User: The target is the bacterial mercuric transport protein periplasmic component: MKTLALMSLFVLTSLNALAAPKTVTLEVPTMNCVTCPFTVEKALQKVDGVSKAEVTFKTKLAVVTFDDEKSTVKALTEATTNAGYPSTLKE

The starting nanobody, numbered sequentially along the chain: QVQLVESGGGLVRTGGSLRLSCAASGSLSPYPAVKWYRQAPGLQREWIATIWIDGDTDYASSVEGRFTGSRENEETVYLYLNNLEPEDTAVYYCEVFDSYTGESYWGQGTQVTVSS

Here is the predicted structure of the unmutated complex.
Amino acid sequence: MKTLALMSLFVLTSLNALAAPKTVTLEVPTMNCVTCPFTVEKALQKVDGVSKAEVTFKTKLAVVTFDDEKSTVKALTEATTNAGYPSTLKE
Amino acid sequence: QVQLVESGGGLVRTGGSLRLSCAASGSLSPYPAVKWYRQAPGLQREWIATIWIDGDTDYASSVEGRFTGSRENEETVYLYLNNLEPEDTAVYYCEVFDSYTGESYWGQGTQVTVSS
């Protein structure tokens, strides 16, 4: 019984160390129309692991929150490029 | 600027269902999507669903298959919560994001409580 309790605590601590979402900012300079952000936002949201994509016309920026165990910055920039809006990571 | 009001929350037993509403003070057509979030006590606000202006939807894996979003009309969006579990207990919020200005508008939230 004591060893099972220790194993349970160990498993719980391992689960607590899983998956913190990552937030990155992409520059999307070719967004030249007021409806362009919808296309970009939807393309980003469709990427597996994306939980939030906020795309702003005035700044030409896309702020993306995603699970980096499921996706990468490369997958994000490829998604916007395939939608017609090439993007780059803003450092 | 739009104002949003969530409703339809309440107390329900495990396995039960609820329909949440997000009612806008004006047309939602300027916004590319209505998004649903929830916040359990002591936790960060969690995205759960996006209902796009074109009728398409996206869901977080924690709710996919159980929750369904739809647009009723230009001012109202629903979120159907099915097969509810105690872990779904939270305040549920709807939000729109103004892609031109970068501003978000949130409702006040509606409480959902799922008892065993």

Expert: Every structure and binding outcome here is computed rather than measured.

User: The first mutant combines T57Q in CDR2 with G102N in CDR3. T57 only grazes target K46, and G102 grazes target T56. What would you expect this to do to binding?

Expert: Probably weaken it, so the starting design remains the incumbent. Q57 still grazes K46, while N102 hydrogen bonds to T56. Binder D58 and Y100 each lose a contact, though Y100 gains another. The contacts give no clear explanation, and neither edit can be singled out.

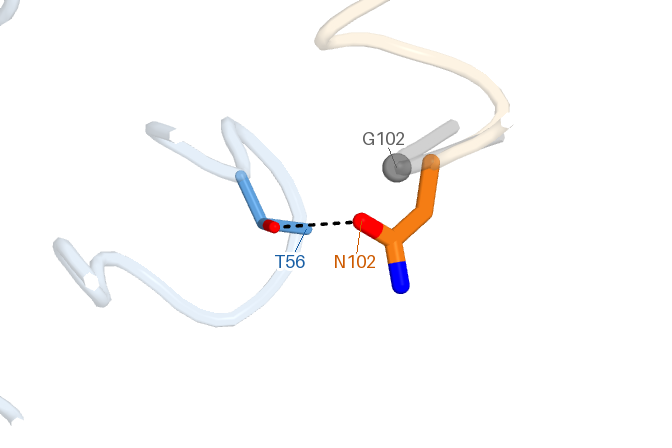
G102N beside target T56, with the old side chain gray, the new one orange and target residues blue. The close-ups each come from a single predicted structure, whose polar contacts are dashed; the discussion ignores those that don't recur across predictions.

User: In CDR2, D58 lies against target Q45 and K46, forming a salt bridge with K46. How does D58R alter the interaction?

Expert: The predicted interaction is enhanced, and this mutant becomes the incumbent. R58 gives up the salt bridge but hydrogen bonds to the backbone of target Q45, V47 and V50, while binder K35 and W52 gain hydrogen bonds too. A long, positive side chain probably suits the carbonyls where this helix ends.

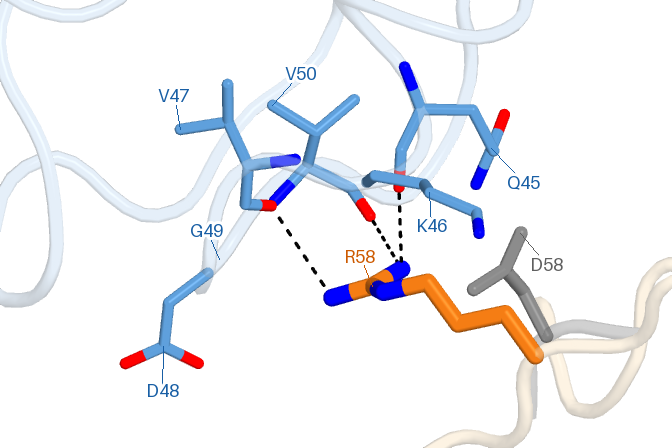
D58R with target residues Q45 through V50.

User: Y100 in CDR3 rests on target F57 and K58. Estimate whether Y100F improves, impairs or maintains binding.

Expert: It likely maintains it, and the incumbent stays. F100 touches the same two residues, suggesting that the hydroxyl adds little.

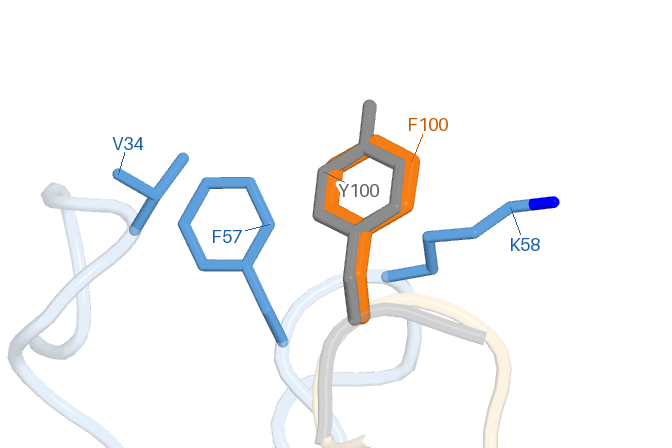
Y100F with target V34, F57 and K58.

User: K35 in CDR1 forms a salt bridge with target E41 and hydrogen bonds to Q45 and the A53 backbone. D54 in CDR2 touches target F38 and pairs with K42. Does K35H with D54N tend to improve or spoil binding?

Expert: It spoils it badly in the predictions, so neither edit is kept. The mutant has no reliable modelled placement on the target. Losing two charge pairs is a plausible cause, but their shares cannot be separated.

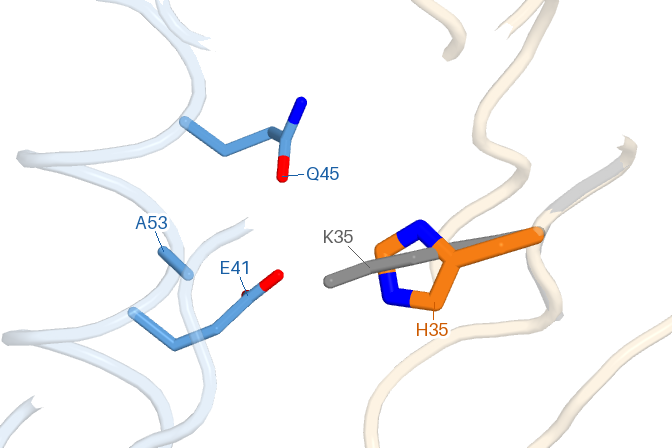
K35H laid onto the earlier design's pose, with target E41, Q45 and A53.

User: Binder R58 bonds to the backbone of target Q45, V47 and V50. Does R58E favour binding or disfavour it?

Expert: It is predicted to disfavour it strongly, and R58 stays. E58 makes a salt bridge with target K46, but the backbone bonds vanish, as do those that binder K35 and W52 had gained. A carboxylate cannot donate hydrogen bonds to carbonyls, which seem to be the more valuable partners here.

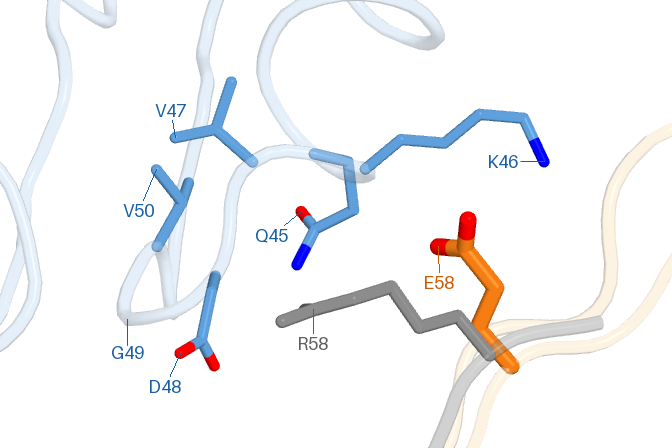
R58E with target residues Q45 through V50.

User: Binder D54 touches target F38 and pairs with K42. Is D54E an upgrade?

Expert: No, more of a predicted sidegrade, so D54 stays. The longer acid keeps the K42 salt bridge, although both it and binder W52 lose touch with F38. Charge appears to matter more than length.

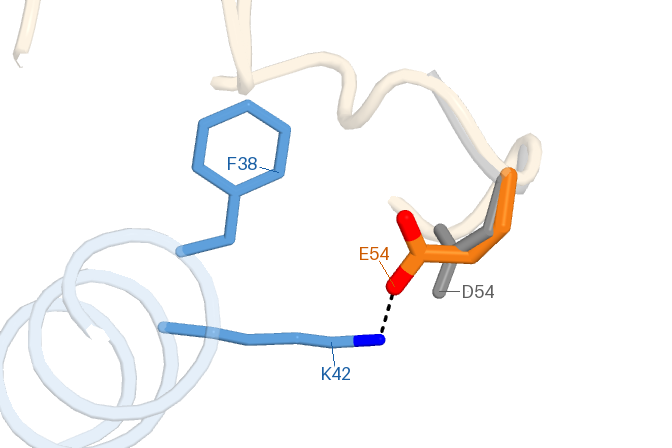
D54E with target F38 and K42.

User: The next mutant combines R58K and E95K. R58 bonds to the target backbone at Q45, V47 and V50, and E95 in CDR3 sits near the like-charged target E54. What should happen to binding?

Expert: It should strengthen greatly, and both edits enter the incumbent. Binder K58 keeps the backbone bonds to Q45 and V47, and K95 forms a salt bridge with target E54. Turning repulsion into attraction is an appealing explanation, though neither edit is isolated.

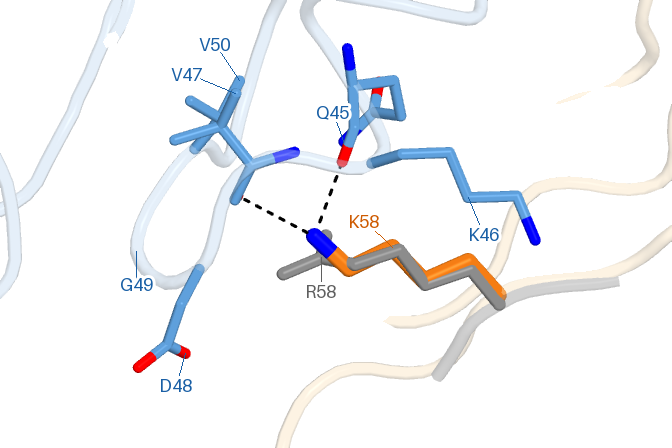
R58K with target residues Q45 through V50.

User: S99 in CDR3 touches target P37 and makes a backbone-to-backbone hydrogen bond with F57. How does S99R alter the interaction?

Expert: The modelled interaction is sharply diminished, and S99 stays. R99 keeps both contacts and adds a bond to the target V34 backbone, while binder Y100 loses target K58. That hardly explains so large a drop, though a long, charged side chain may sit poorly in this mostly nonpolar spot.

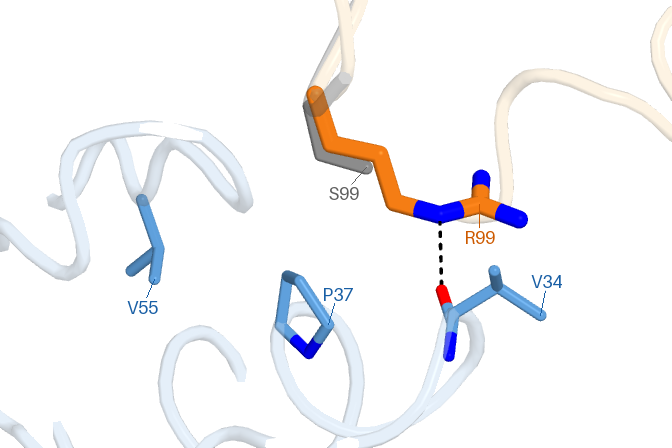
S99R with target V34, P37 and V55.

User: P32 in CDR1 touches target F38, and F97 in CDR3 lies against target E54 and V55. Estimate the effect of P32K with F97M.

Expert: They likely impair binding, and neither is kept. K32 still touches F38, but M97 loses V55. Methionine may cover this strand less well than a ring, though the lysine could also be responsible.

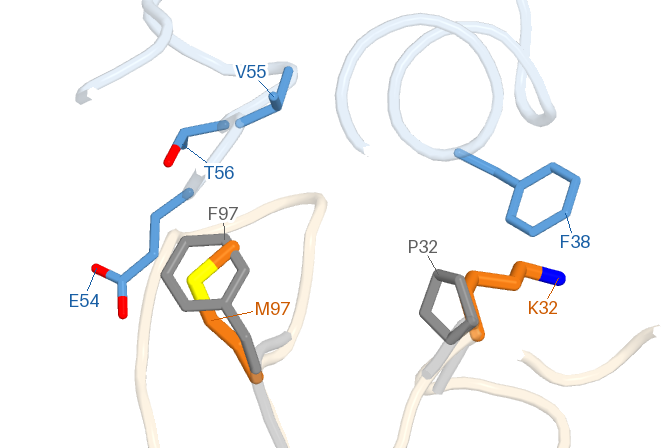
F97M and P32K with target F38, E54, V55 and T56.

User: Binder K95 pairs with target E54. Does K95R tend to improve or spoil binding?

Expert: The predictions say it spoils it, so K95 stays. R95 keeps the salt bridge and also presses against E54, so the contacts do not explain the loss. Perhaps the bulkier tip fits less comfortably.

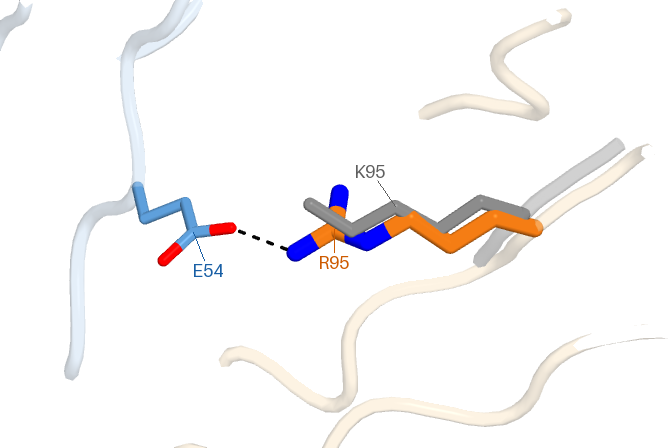
K95R with target E54.

User: Binder S99 touches target P37 and bonds to the F57 backbone. Does S99I favour binding or disfavour it?

Expert: Neither, the predictions suggest, and the incumbent stands. I99 keeps both contacts, and binder Y100 gains a backbone bond with target K58. Since isoleucine is tolerated, arginine's trouble probably lies in its charge or reach.

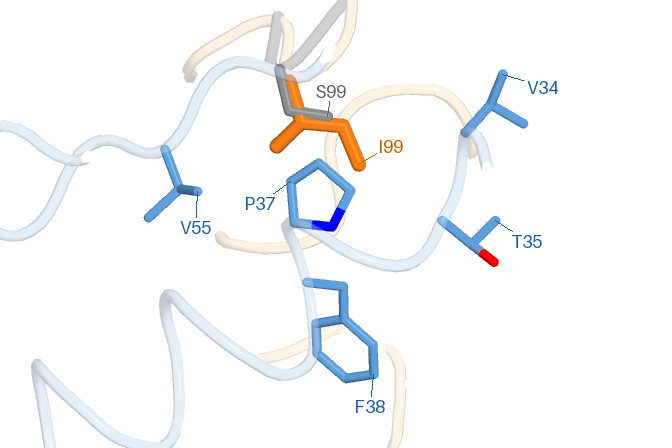
S99I with target V34, T35, P37, F38 and V55.

User: Binder P32 touches only target F38. Is P32F an upgrade?

Expert: Yes, a predicted upgrade, and it joins the incumbent. F32 lies against both P37 and F38, and binder D54 regains contact with F38. The larger ring probably covers more of this hydrophobic patch on the helix.

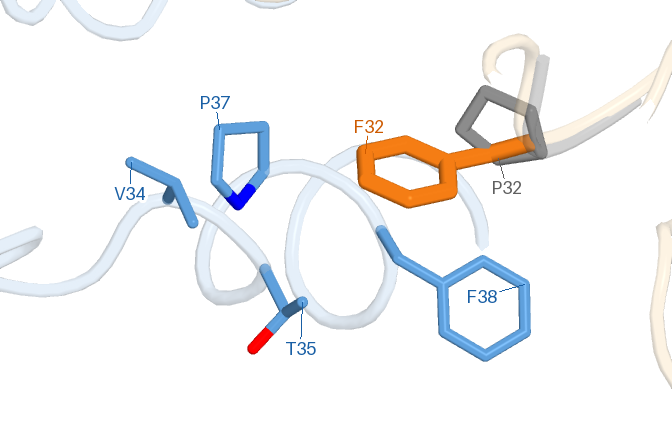
P32F with target V34, T35, P37 and F38.

User: Binder Y100 now touches target V34 as well as F57 and K58. What would you expect from Y100F in this setting?

Expert: Probably no change in binding, so Y100 stays. F100 keeps all three contacts, again suggesting that the ring does the work.

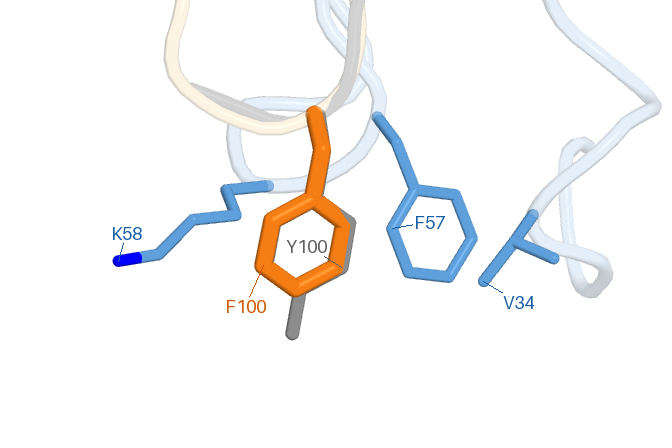
Y100F with target V34, F57 and K58.

User: Binder D54 rests against target F38 and pairs with K42. How does D54S alter the interaction?

Expert: The computed interaction is greatly diminished, and D54 stays. S54 merely brushes K42, and binder K35, W47 and W52 each lose a contact. Given that glutamate is tolerated, the missing negative charge is the likely cause.

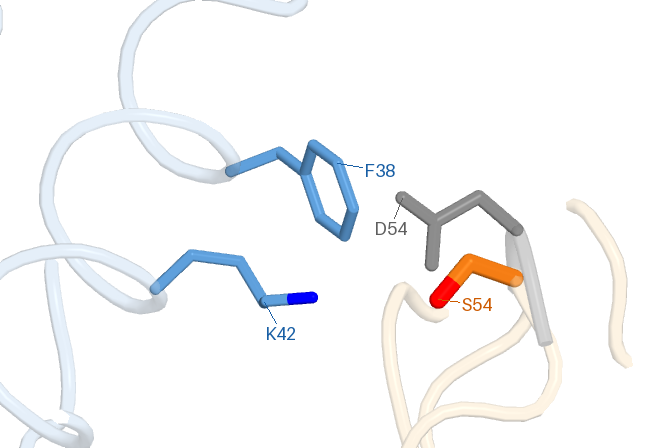
D54S with target F38 and K42.

User: Binder F97 covers target E54 and V55. Estimate whether F97D improves, impairs or maintains binding.

Expert: It likely impairs it severely, so F97 stays. D97 loses both contacts and puts a negative charge near target E54. Lost packing and new repulsion probably compound each other.

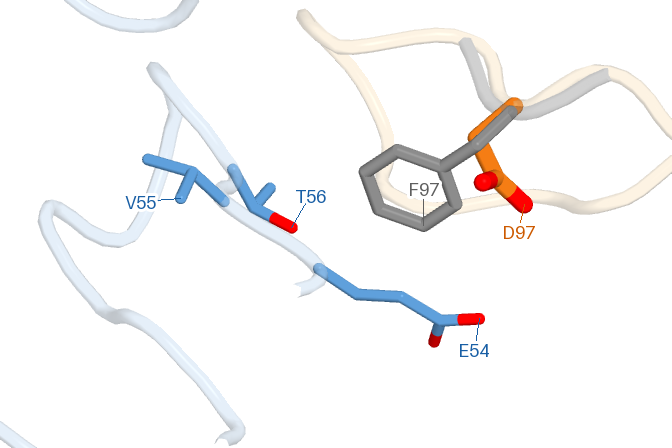
F97D with target E54, V55 and T56.

User: Take F97I with Y100H. F97 touches target E54 and V55, and Y100 touches target V34, F57 and K58. Does the pair improve or spoil binding?

Expert: It is predicted to spoil it badly, and the incumbent is unchanged. I97 loses V55. H100 stays against F57 but loses V34 and meets target K58 through the backbone instead. Both smaller side chains seem to cover less surface, though the blame cannot be divided.

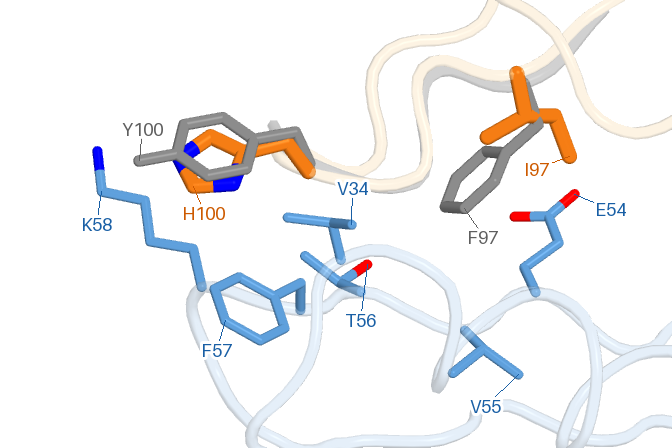
Y100H and F97I with target V34 and E54 through K58.

User: In the incumbent, binder K58 hydrogen bonds to the backbone of target Q45 and K46. Does K58N favour binding or disfavour it?

Expert: It disfavours it in the predictions, so the lysine stays. N58 touches Q45 without those bonds, and binder K35 and W52 lose hydrogen bonds too. Asparagine can donate, but it is neutral and probably too short.

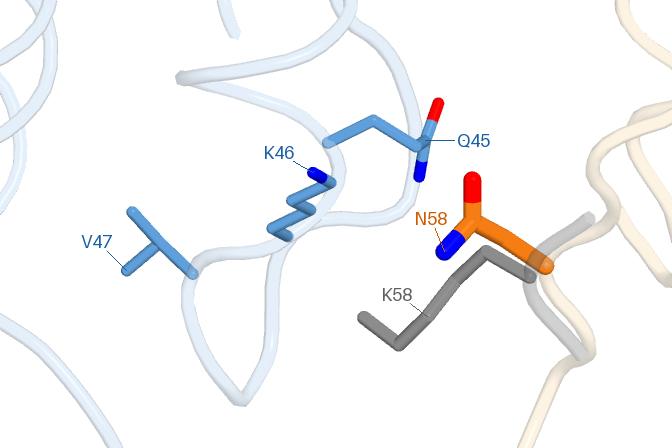
K58N with target Q45, K46 and V47.

User: D56 in CDR2 forms salt bridges with both target K42 and K46. Is D56S an upgrade?

Expert: No, a large predicted downgrade, and D56 stays. S56 makes only a hydrogen bond to K42, and binder K35, W47 and W52 each lose a contact. A neutral hydroxyl apparently cannot replace an acid between two lysines.

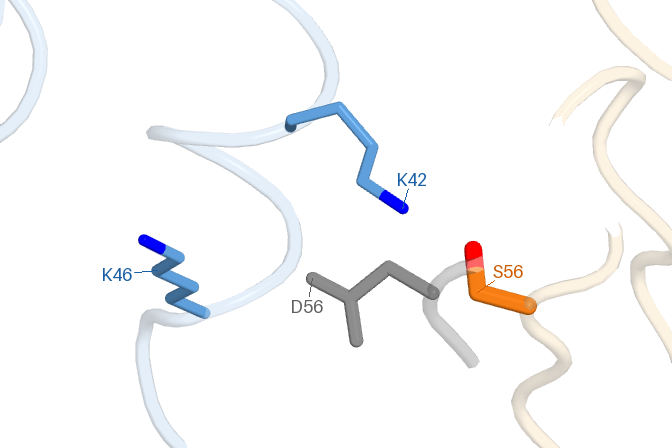
D56S with target K42 and K46.

User: Which design is best overall, and what does this target want?

Expert: The best carries P32F, D58K and E95K, and is predicted to bind far better than the start, with a confidently modelled interface: QVQLVESGGGLVRTGGSLRLSCAASGSLSPYFAVKWYRQAPGLQREWIATIWIDGDTKYASSVEGRFTGSRENEETVYLYLNNLEPEDTAVYYCKVFDSYTGESYWGQGTQVTVSS

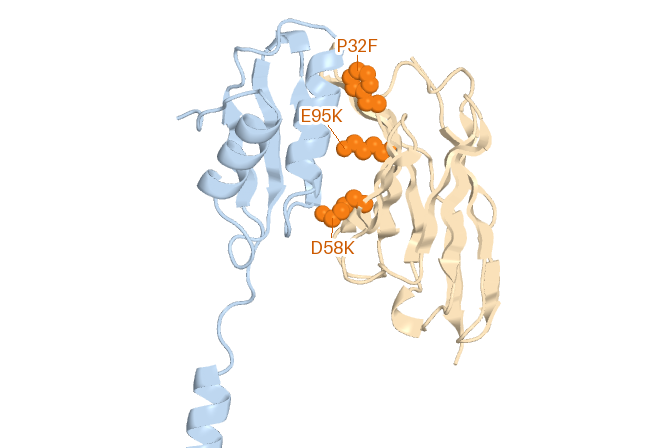
The final complex, with the target pale blue, the binder pale orange and the side chains that differ from the start as orange spheres.

The predictions favour charges matched to each patch. Binder 54 and 56 want acids facing target K42 and K46. Binder 58 wants lysine or arginine to reach the backbone at the helix's end, and binder 95 does best with lysine opposite target E54. Binder K35, paired with target E41, looks worth keeping, though it is never edited alone.

They also favour aromatic rings: phenylalanine at binder 32 over target P37 and F38, phenylalanine at 97 over target E54 and V55, and tyrosine or phenylalanine at 100 against target V34, F57 and K58. Binder W47 and W52 add helix contacts but are untested. Binder 99 accepts serine or isoleucine.

They argue against serine at binder 54 or 56, an acid or asparagine at 58, an acid at 97, and arginine at 95 or 99.